# Fitting an antibody to the helices of an anti-sigma factor antagonist

The surface covered by this antibody Fv was a patch of helices and adjoining loops on an anti-sigma factor antagonist from Bacillota. It mixed oily leucines and isoleucines with polar and charged side chains.

Target sequence: MGFRKEIIEREGKPPIINLYGELDIYATQDFKNDSIELLKSSQDDLYLDFTNLDYIDSTGLGALISILKESQEIGKNIYLIEVNDRIRKLFKITQLEDMFKFIGEIDE

Starting antibody: VH: EVKLQQSGAELARPGTSVKLSCKASGYTYDWQAFQWIKQRPGQGLEWIGAVLLLNNDARFSQKFKGKATLTADKSSSTAYMQLSSLSSEDSAVYFCARNGLEPGKKPVPGLAYWGQGTSVTVSA VL: DIVMTQSQKFMSTSIGDRVSITCKASQNIDDYLAWYQQKPGQSPKLLIYSASNRYTGVPDRFIGSESGTDFTLTISNMQSEDLADYFCQQLDDTPLAFGAGTKLELK

The predicted pose of the binder on its target:
Amino acid sequence: MGFRKEIIEREGKPPIINLYGELDIYATQDFKNDSIELLKSSQDDLYLDFTNLDYIDSTGLGALISILKESQEIGKNIYLIEVNDRIRKLFKITQLEDMFKFIGEIDE
Amino acid sequence: EVKLQQSGAELARPGTSVKLSCKASGYTYDWQAFQWIKQRPGQGLEWIGAVLLLNNDARFSQKFKGKATLTADKSSSTAYMQLSSLSSEDSAVYFCARNGLEPGKKPVPGLAYWGQGTSVTVSA
Amino acid sequence: DIVMTQSQKFMSTSIGDRVSITCKASQNIDDYLAWYQQKPGQSPKLLIYSASNRYTGVPDRFIGSESGTDFTLTISNMQSEDLADYFCQQLDDTPLAFGAGTKLELK
């Protein structure tokens, strides 16, 4: 009903966070903190899978920006997988699209 | 409540520069973009460019590259536009604007908040 | 660059009429289009976003629609306070261009 995430750590490969439901003001703090912890503990980049994410608001976008800032400070990349047209629109209209790396699928 | 307060009218000579400001009050994300729009007397709206408050990343209409410089100060939530090498063509009202970005709400795709405009007059 | 064309610079109308203002994009922009109203001496005000959604406080008589690259702002039952300039803006790709505007006048 609300937000759920699933962290998939892969040996020798970047970790993936699968996102489900609605990333809003009630979910963003935990999502942000867990993502940053994963970035710091991993040797690799981070993949965020939007396949099952139905909704994101301004607070959710703010969490993604916070994660991006941290990744840049430690020299890692963040990849956004399967962002649907409705959510992609929010990146375009806020002019954040060029700050993030969008891909359609992971090479696995 | 979000308000955009722009600096006062400017009277300038040809060949000089002016710097306009746009201060946001109320709720402001550091990652929001401030957009600048030109309107000459009796004419339409012309998009100049946008600057991200977060990192001063700026985008411009090709027409305004070299004419306008956009910067922002994140700590004061203020965007700036400098117009250089002024000519009579630069006499206009200049607006700043931004999208509706409220905590816990979906971003509004469109310029929901506008400053009051700053008049620039270039005369010999 | 994406060009937004508002082919009618002026439109004459009467109170109570149904008025349609058109805007054409030079390429597919999906629904990344906004409509603004501007009265003399004032800043523009957002009316419609995402081609068809009314912004907060905008009366129900303002209706946005799209067909391909053609966008229409319709005012059903025109009121005296609706006499203004109307601009479309595309939000798909920079430069985020405006149409040249349409001025709505009384007959």
């Amino acid at each position: 009903m609300g937000f759920r995430k699933e962290i998939i750590e892969r040996e020798g490969k970047p970790p993936i966070i699968n996102l489900y439901g609605e990333l809003d003001i009630y979910a963003t703090q935990d999502f942000k903190n867990d993502s940053i912890e994963l970035l710091k503990s991993s040797q690799d980049d981070l993949y965020l899978d939007f396949t099952n994410l139905d909704y994101i608001d301004s607070t959710g976008l703010g969490a993604l920006i916070s994660i991006l800032k941290e990744s840049q400070e430690i020299g890692k990349n963040i990849y956004l997988i399967e962002v649907n047209d409705r959510i992609r629109k929010l990146f375009k209209i806020t002019q954040l699209e060029d700050m993030f790396k969008f891909i359609g699928e992971i090479d696995e | 409540e979000v308000k955009l307060q722009q600096s006062g009218a400017e009277l300038a000579r040809p060949g000089t520069s002016v710097k306009l400001s746009c201060k946001a009050s109320g709720y402001t994300y550091d990652w929001q973009a401030f957009q600048w729009i030109k309107q000459r007397p009796g004419q339409g709206l012309e998009w100049i460019g946008a600057v991200l408050l977060l990192n001063n990343d700026a985008r411009f209409s090709q027409k305004f590259k070299g004419k306008a410089t956009l910067t922002a100060d994140k700590s004061s939530s203020t965007a700036y536009m400098q117009l250089s090498s002024l000519s009579s063509e630069d006499s206009a009202v200049y607006f700043c604007a931004r999208n509706g970005l409220e905590p816990g709400k979906k971003p509004v795709p469109g310029l929901a908040y506008w400053g009051q405009g700053t008049s620039v007059t270039v005369s010999a | 660059d994406i060009v937004m064309t508002q082919s009618q610079k002026f439109m004459s109308t009467s109170i109570g009429d149904r008025v349609s203002i058109t805007c054409k994009a030079s390429q597919n922009i999906d629904d990344y289009l906004a409509w603004y109203q501007q009265k003399p001496g004032q800043s523009p005000k957002l009316l419609i976003y995402s081609a068809s959604n009314r912004y907060t406080g905008v009366p129900d008589r303002f209706i946005g629609s799209e067909s391909g690259t053609d966008f229409t702002l319709t005012i059903s039952n025109m009121q005296s306070e609706d006499l203004a300039d109307y601009f479309c803006q595309q939000l798909d790709d920079t430069p985020l261009a405006f149409g040249a505007g349409t001025k709505l006048e009384l007959k």

All structures and binding effects here were computed, not measured, and may be mistaken. Antibody residues carry H: or L: for the heavy or light chain, and target residues have no prefix. Numbering runs sequentially along each chain. Each design added mutations to the best design so far, initially the starting antibody.

## The heavy-chain loops, from K69 to S58

The first design combined H:L54E and H:P109N. The leucine, in CDR-H2, had rested against K69, and the proline, in CDR-H3, against I93. The pair was computed to be roughly neutral and was not kept. Both replacements maintained those contacts, and H:E54 added a salt bridge to K69. That lysine also lay near the positive H:K74, which may have offset the attraction.

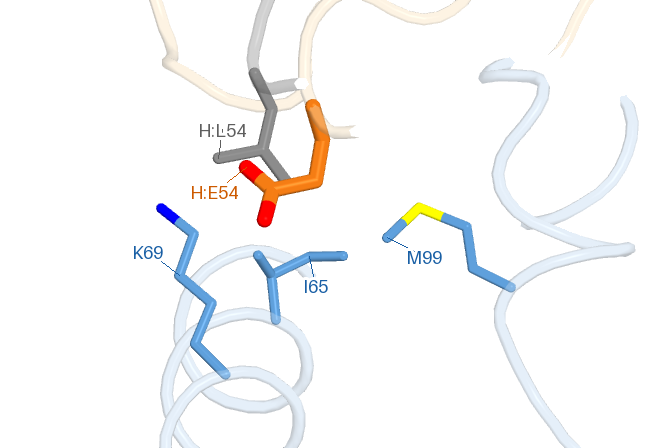
H:L54E beside I65, K69 and M99, with the old side chain gray, the new one orange and target residues blue. In every panel, a dashed line is a polar contact in that particular model; the text follows the consensus of the predictions, so the two can differ.

Next, H:P107G removed a CDR-H3 proline that touched L61 and T94. Little change in binding was expected, so the proline stayed. Glycine made no lasting contact, and nearby backbone hydrogen bonds shifted from S58 and T59 to Y55 and D57. The loop seemed able to trade one arrangement for a comparable one.

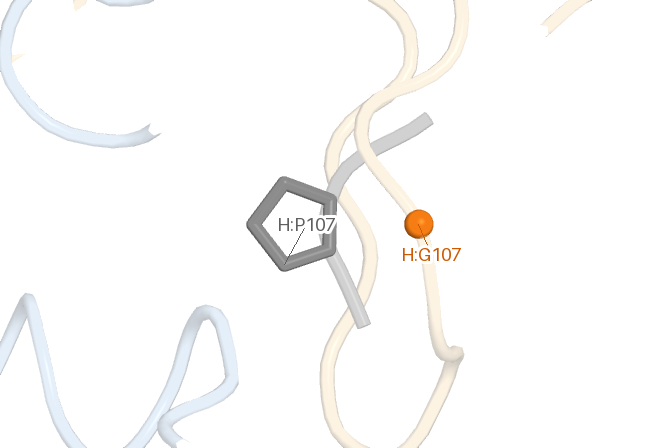
H:P107G, with the old binder laid onto the new pose and no target residue near enough to draw.

H:P107Q replaced the same proline, together with H:W31H in CDR-H1, where tryptophan had spread across S58, L61, G62, I65, T94 and L96. Predicted binding hardly moved, and neither mutation was retained. Histidine covered only I65 and L96 but hydrogen-bonded to the backbone of S58, while glutamine lay against Y55 and D57. These new contacts may have compensated for the lost packing.

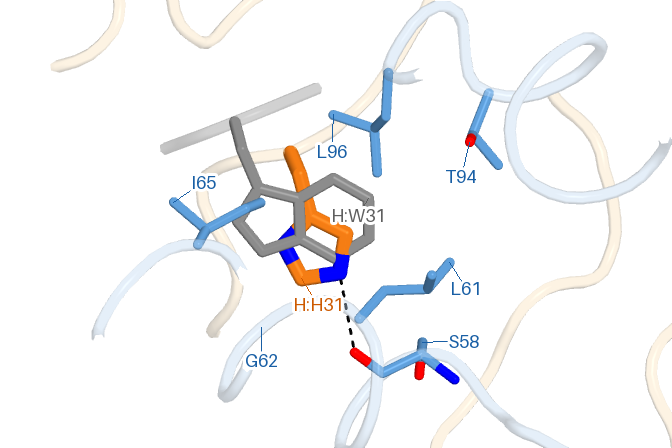
H:W31H among S58, L61, G62, I65, T94 and L96.

In CDR-H2, H:L52W and H:L54S replaced the leucines touching M99 and K69, respectively. This design was expected to hurt binding and was set aside. Its placement on the target was too uncertain for contacts to explain why.

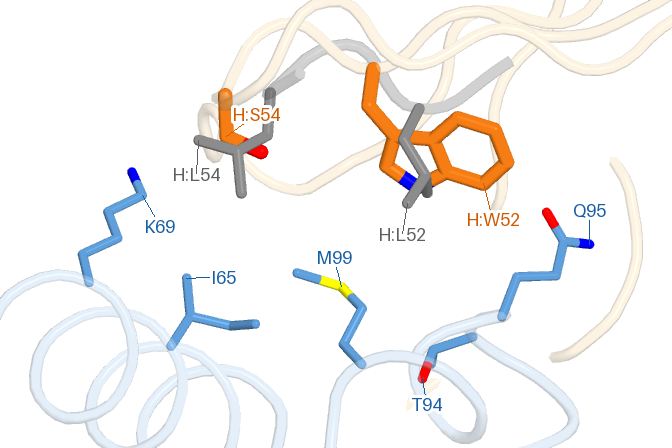
H:L52W and H:L54S with I65, K69, T94, Q95 and M99.

Another design paired H:W31H with H:L54D, changing the tryptophan over L61 and I65 and the leucine beside K69. It was computed to be strongly unfavorable and was dropped. No reliable pose emerged. The histidine had been tolerated with a different partner, so the short, charged aspartate or the combination may have been responsible.

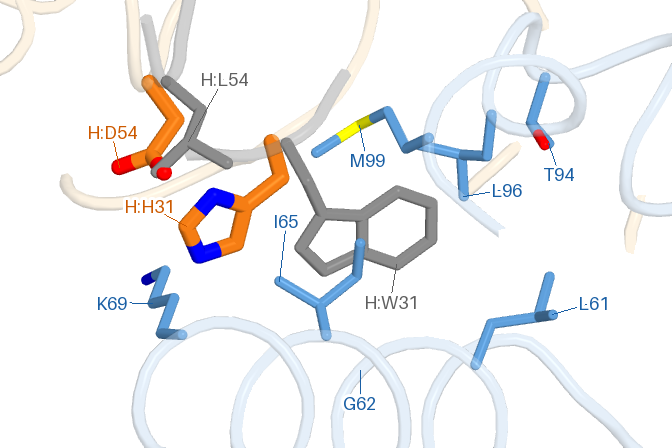
H:W31H and H:L54D laid onto the earlier design's pose, near L61, I65, K69, L96 and M99.

H:L54I then altered the leucine at K69, while H:K106R replaced a CDR-H3 lysine that touched L90 and sat near the positive R86. Together they were expected to help, and this became the best design so far. Isoleucine reached M99 as well as K69. Arginine kept L90, added Y55 and D57, hydrogen-bonded to the backbone of I56 and was no longer close to R86. Broader packing or reduced repulsion could explain the gain, though neither mutation was tested alone.

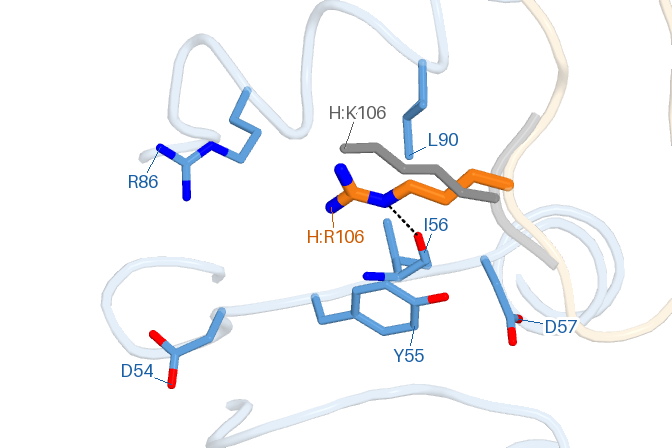
H:K106R with D54, Y55, I56, D57, R86 and L90.

## The L61 and I65 patch and its surroundings

On that new background came H:W31F and H:P109F. The tryptophan had covered L61, G62, I65, T94 and L96, and the proline had touched I93. The computed effect was unfavorable, and both were left behind. H:F31 held the same patch except for T94, and H:F109 added L90, but H:K105 lost its hydrogen bonds to S58. A bulky ring in place of proline may have disturbed CDR-H3.

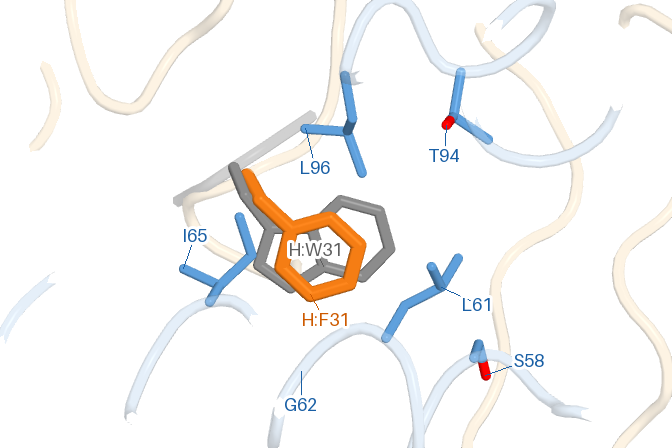
H:W31F against S58, L61, G62, I65, T94 and L96.

H:L52M changed a leucine lying against Q95 and M99, and its partner H:G104A changed a glycine whose backbone bonded to S58 and T59. Expected to hurt, this pair was not adopted. Methionine only grazed the target, while alanine gained I25 but lost the bond to T59. Looser CDR-H2 packing and a less adaptable CDR-H3 backbone were both plausible causes.

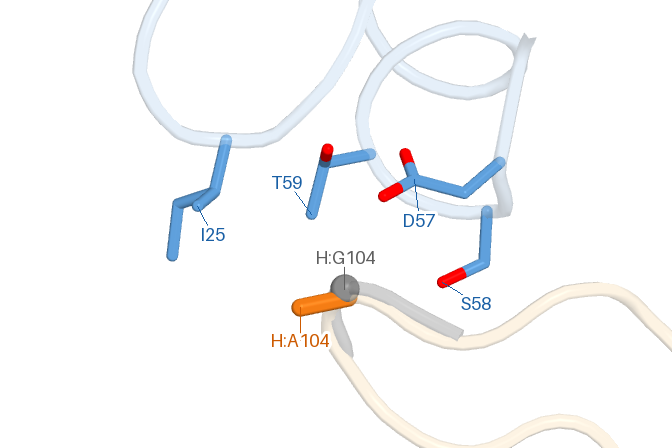
H:G104A near I25, D57, S58 and T59.

H:W31F returned on the L61 and I65 patch, now with H:A33N at a CDR-H1 alanine that touched Q95. This combination was computed to be favorable, and both mutations joined the best design so far. Phenylalanine again covered L61, G62, I65 and L96. Asparagine hydrogen-bonded to Q95, which also gained a backbone hydrogen bond with H:D57. Amides pair well with other amides, so better engagement of Q95 was a likely contributor, although its effect was not isolated.

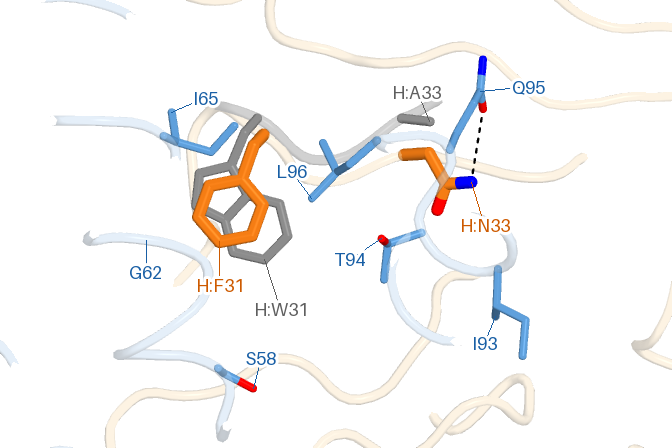
H:W31F and H:A33N with S58, G62, I65, I93, T94, Q95 and L96.

The following design carried H:F31N, at the ring covering that patch, and H:R59N, at a CDR-H2 arginine that touched Q95 and formed a salt bridge with D98. It was expected to hurt badly and was discarded. H:N31 no longer reached L61 or G62, and H:N59 lost the salt bridge and only brushed Q95. The shorter side chains probably gave up both hydrophobic cover and charge pairing.

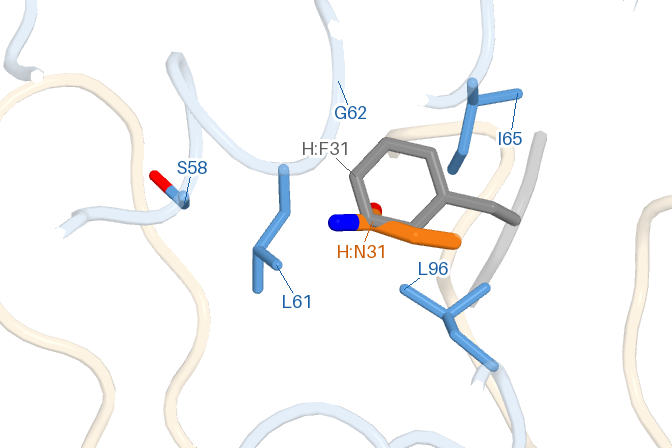
H:F31N facing S58, L61, G62, I65 and L96.

## The edges near S58, R86 and M99

H:K105L and L:D30M changed both chains at once. The lysine had bonded to S58 through its backbone, and the CDR-L1 aspartate had only skimmed R86. The result was computed to be unfavorable, so neither was carried forward. Leucine preserved the S58 bonds and touched D57, while methionine found no stable partner. H:R106 now sat close to R86, so removing a negative charge near these arginines may have been costly.

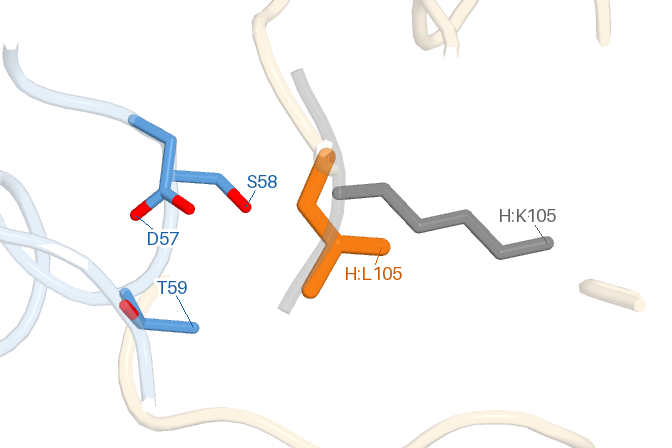
H:K105L alongside D57, S58 and T59.

The single mutation H:N55W enlarged a CDR-H2 residue that had made only glancing contact with M99. Its computed effect was strongly unfavorable, and the asparagine remained. Tryptophan lay against L68 and M99 and hydrogen-bonded to Q72, but H:L52, H:D57 and H:R59 all lost contacts with Q95. Making room for the ring apparently pulled the loop away from more valuable interactions.

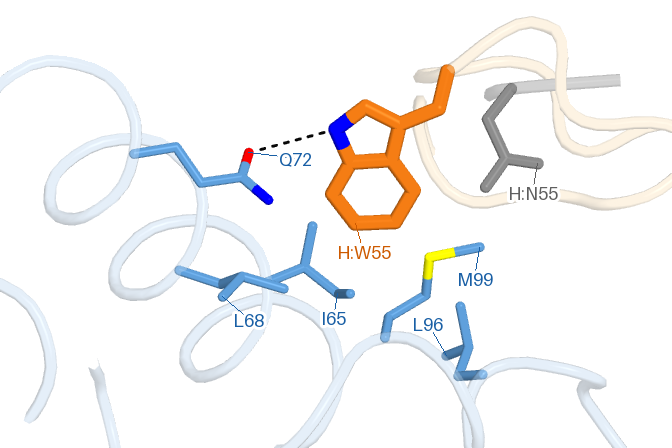
H:N55W with I65, L68, Q72, L96 and M99.

H:D57Q was tried with H:R106Y. The aspartate had made a backbone hydrogen bond with Q95 while sitting near the negative D98, and the arginine had leaned on Y55. No appreciable change was predicted, and the best design so far stood. Tyrosine touched Y55, L90 and I93, whereas glutamine made no persistent contact and several interactions with Q95 disappeared. Gains and losses may have cancelled.

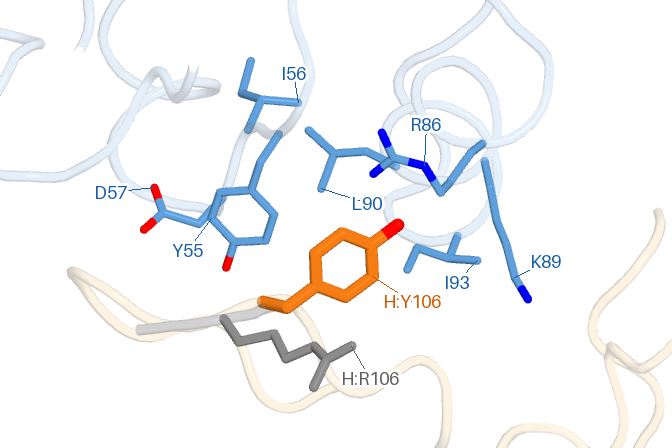
H:R106Y among Y55, I56, D57, R86, K89, L90 and I93.

## The stretch from K92 to L96

H:F31I replaced the ring over L61, G62, I65 and L96, while L:D93E lengthened a CDR-L3 aspartate that formed a salt bridge with K92. These mutations were expected to hurt greatly and were not kept. Isoleucine missed G62, glutamate lost the salt bridge, and H:N33 let go of Q95. Preserving hydrophobicity and charge was seemingly not enough when the shapes changed.

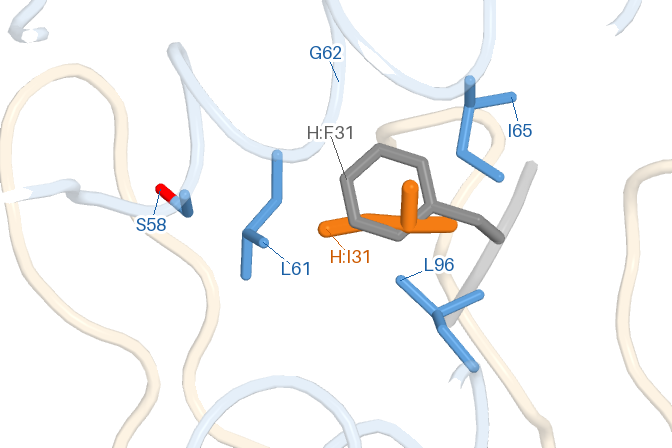
H:F31I next to S58, L61, G62, I65 and L96.

H:N33L swapped out the asparagine bonded to Q95, and H:P107G removed the proline, which by then touched D57 and L90. The pair was computed to be highly unfavorable and was rejected. Leucine contacted T94 and Q95, but its side chain could not hydrogen-bond, and glycine scarcely reached L90. Because H:P107G alone had been neutral, albeit on the starting antibody, losing the asparagine was the likelier cause.

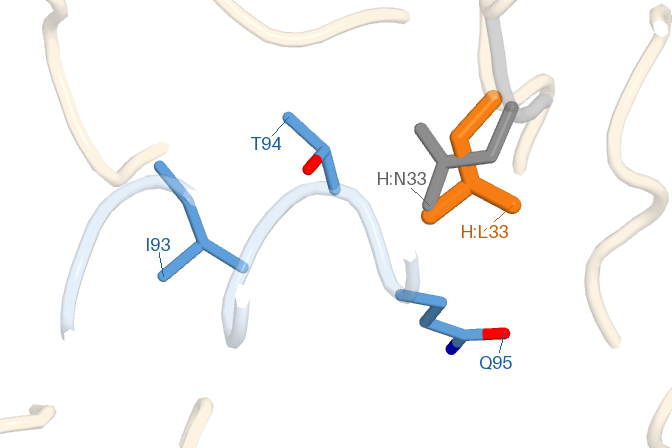
H:N33L beside I93, T94 and Q95.

In CDR-L3, L:L91W replaced a leucine that had only brushed K89 and I93. This mutation was expected to help, and it was kept. Tryptophan settled against I93, and H:P107 regained L61, although a few other heavy-chain contacts were lost. The larger ring probably filled space beside I93 that leucine had left open.

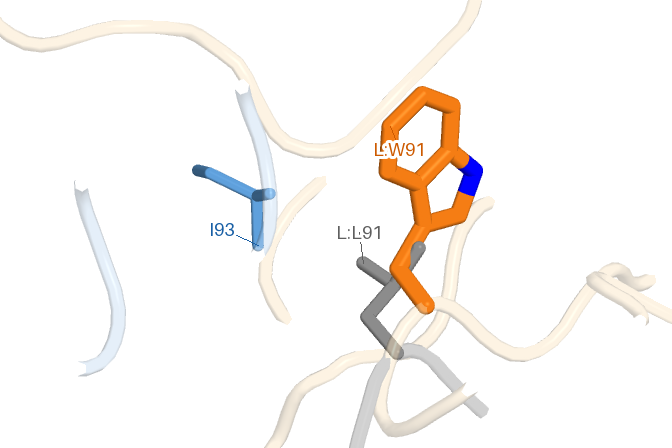
L:L91W and the target's I93.

## What this target wants from a binder

The best design overall carried H:W31F, H:A33N, H:L54I, H:K106R and L:L91W, and was computed to be far more favorable than the start, with a confidently modelled interface.

Its sequence: VH: EVKLQQSGAELARPGTSVKLSCKASGYTYDFQNFQWIKQRPGQGLEWIGAVLLINNDARFSQKFKGKATLTADKSSSTAYMQLSSLSSEDSAVYFCARNGLEPGKRPVPGLAYWGQGTSVTVSA VL: DIVMTQSQKFMSTSIGDRVSITCKASQNIDDYLAWYQQKPGQSPKLLIYSASNRYTGVPDRFIGSESGTDFTLTISNMQSEDLADYFCQQWDDTPLAFGAGTKLELK

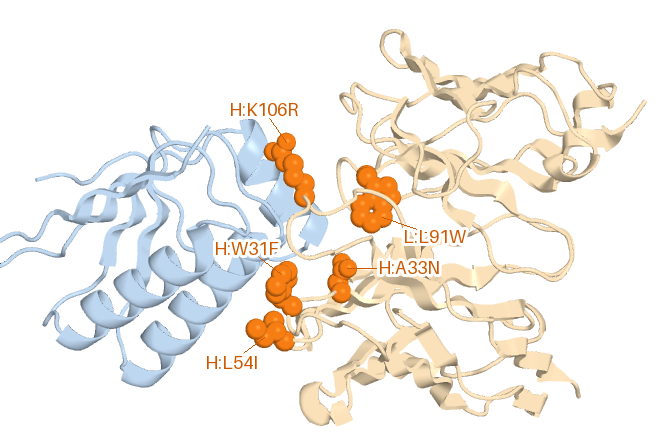
The whole final complex, target pale blue and binder pale orange, with side chains that differ from the start as orange spheres.

The predictions favored an aromatic ring at H:31 over L61, G62, I65 and L96, a small hydrogen-bonding side chain at H:33 for Q95, and a large aromatic at L:91 against I93. They also favored isoleucine at H:54, between K69 and M99, together with arginine at H:106 against Y55 and D57. Only L:L91W showed its predicted benefit alone, since the other gains came in pairs.

Around those positions, the favored design held salt bridges from H:D30 to K69, H:R59 to D98, L:D92 to K89 and L:D93 to K92, while the CDR-H3 backbone bonded to S58 and T59.

The predictions argued against tryptophan at H:55 and, less directly, against pairs of mutations that replaced H:L52, removed the ring at H:31, made H:33 a leucine or took away the light-chain aspartates at L:30 or L:93. Above all, they favored adding contact where the surrounding interactions, especially those with Q95, largely survived.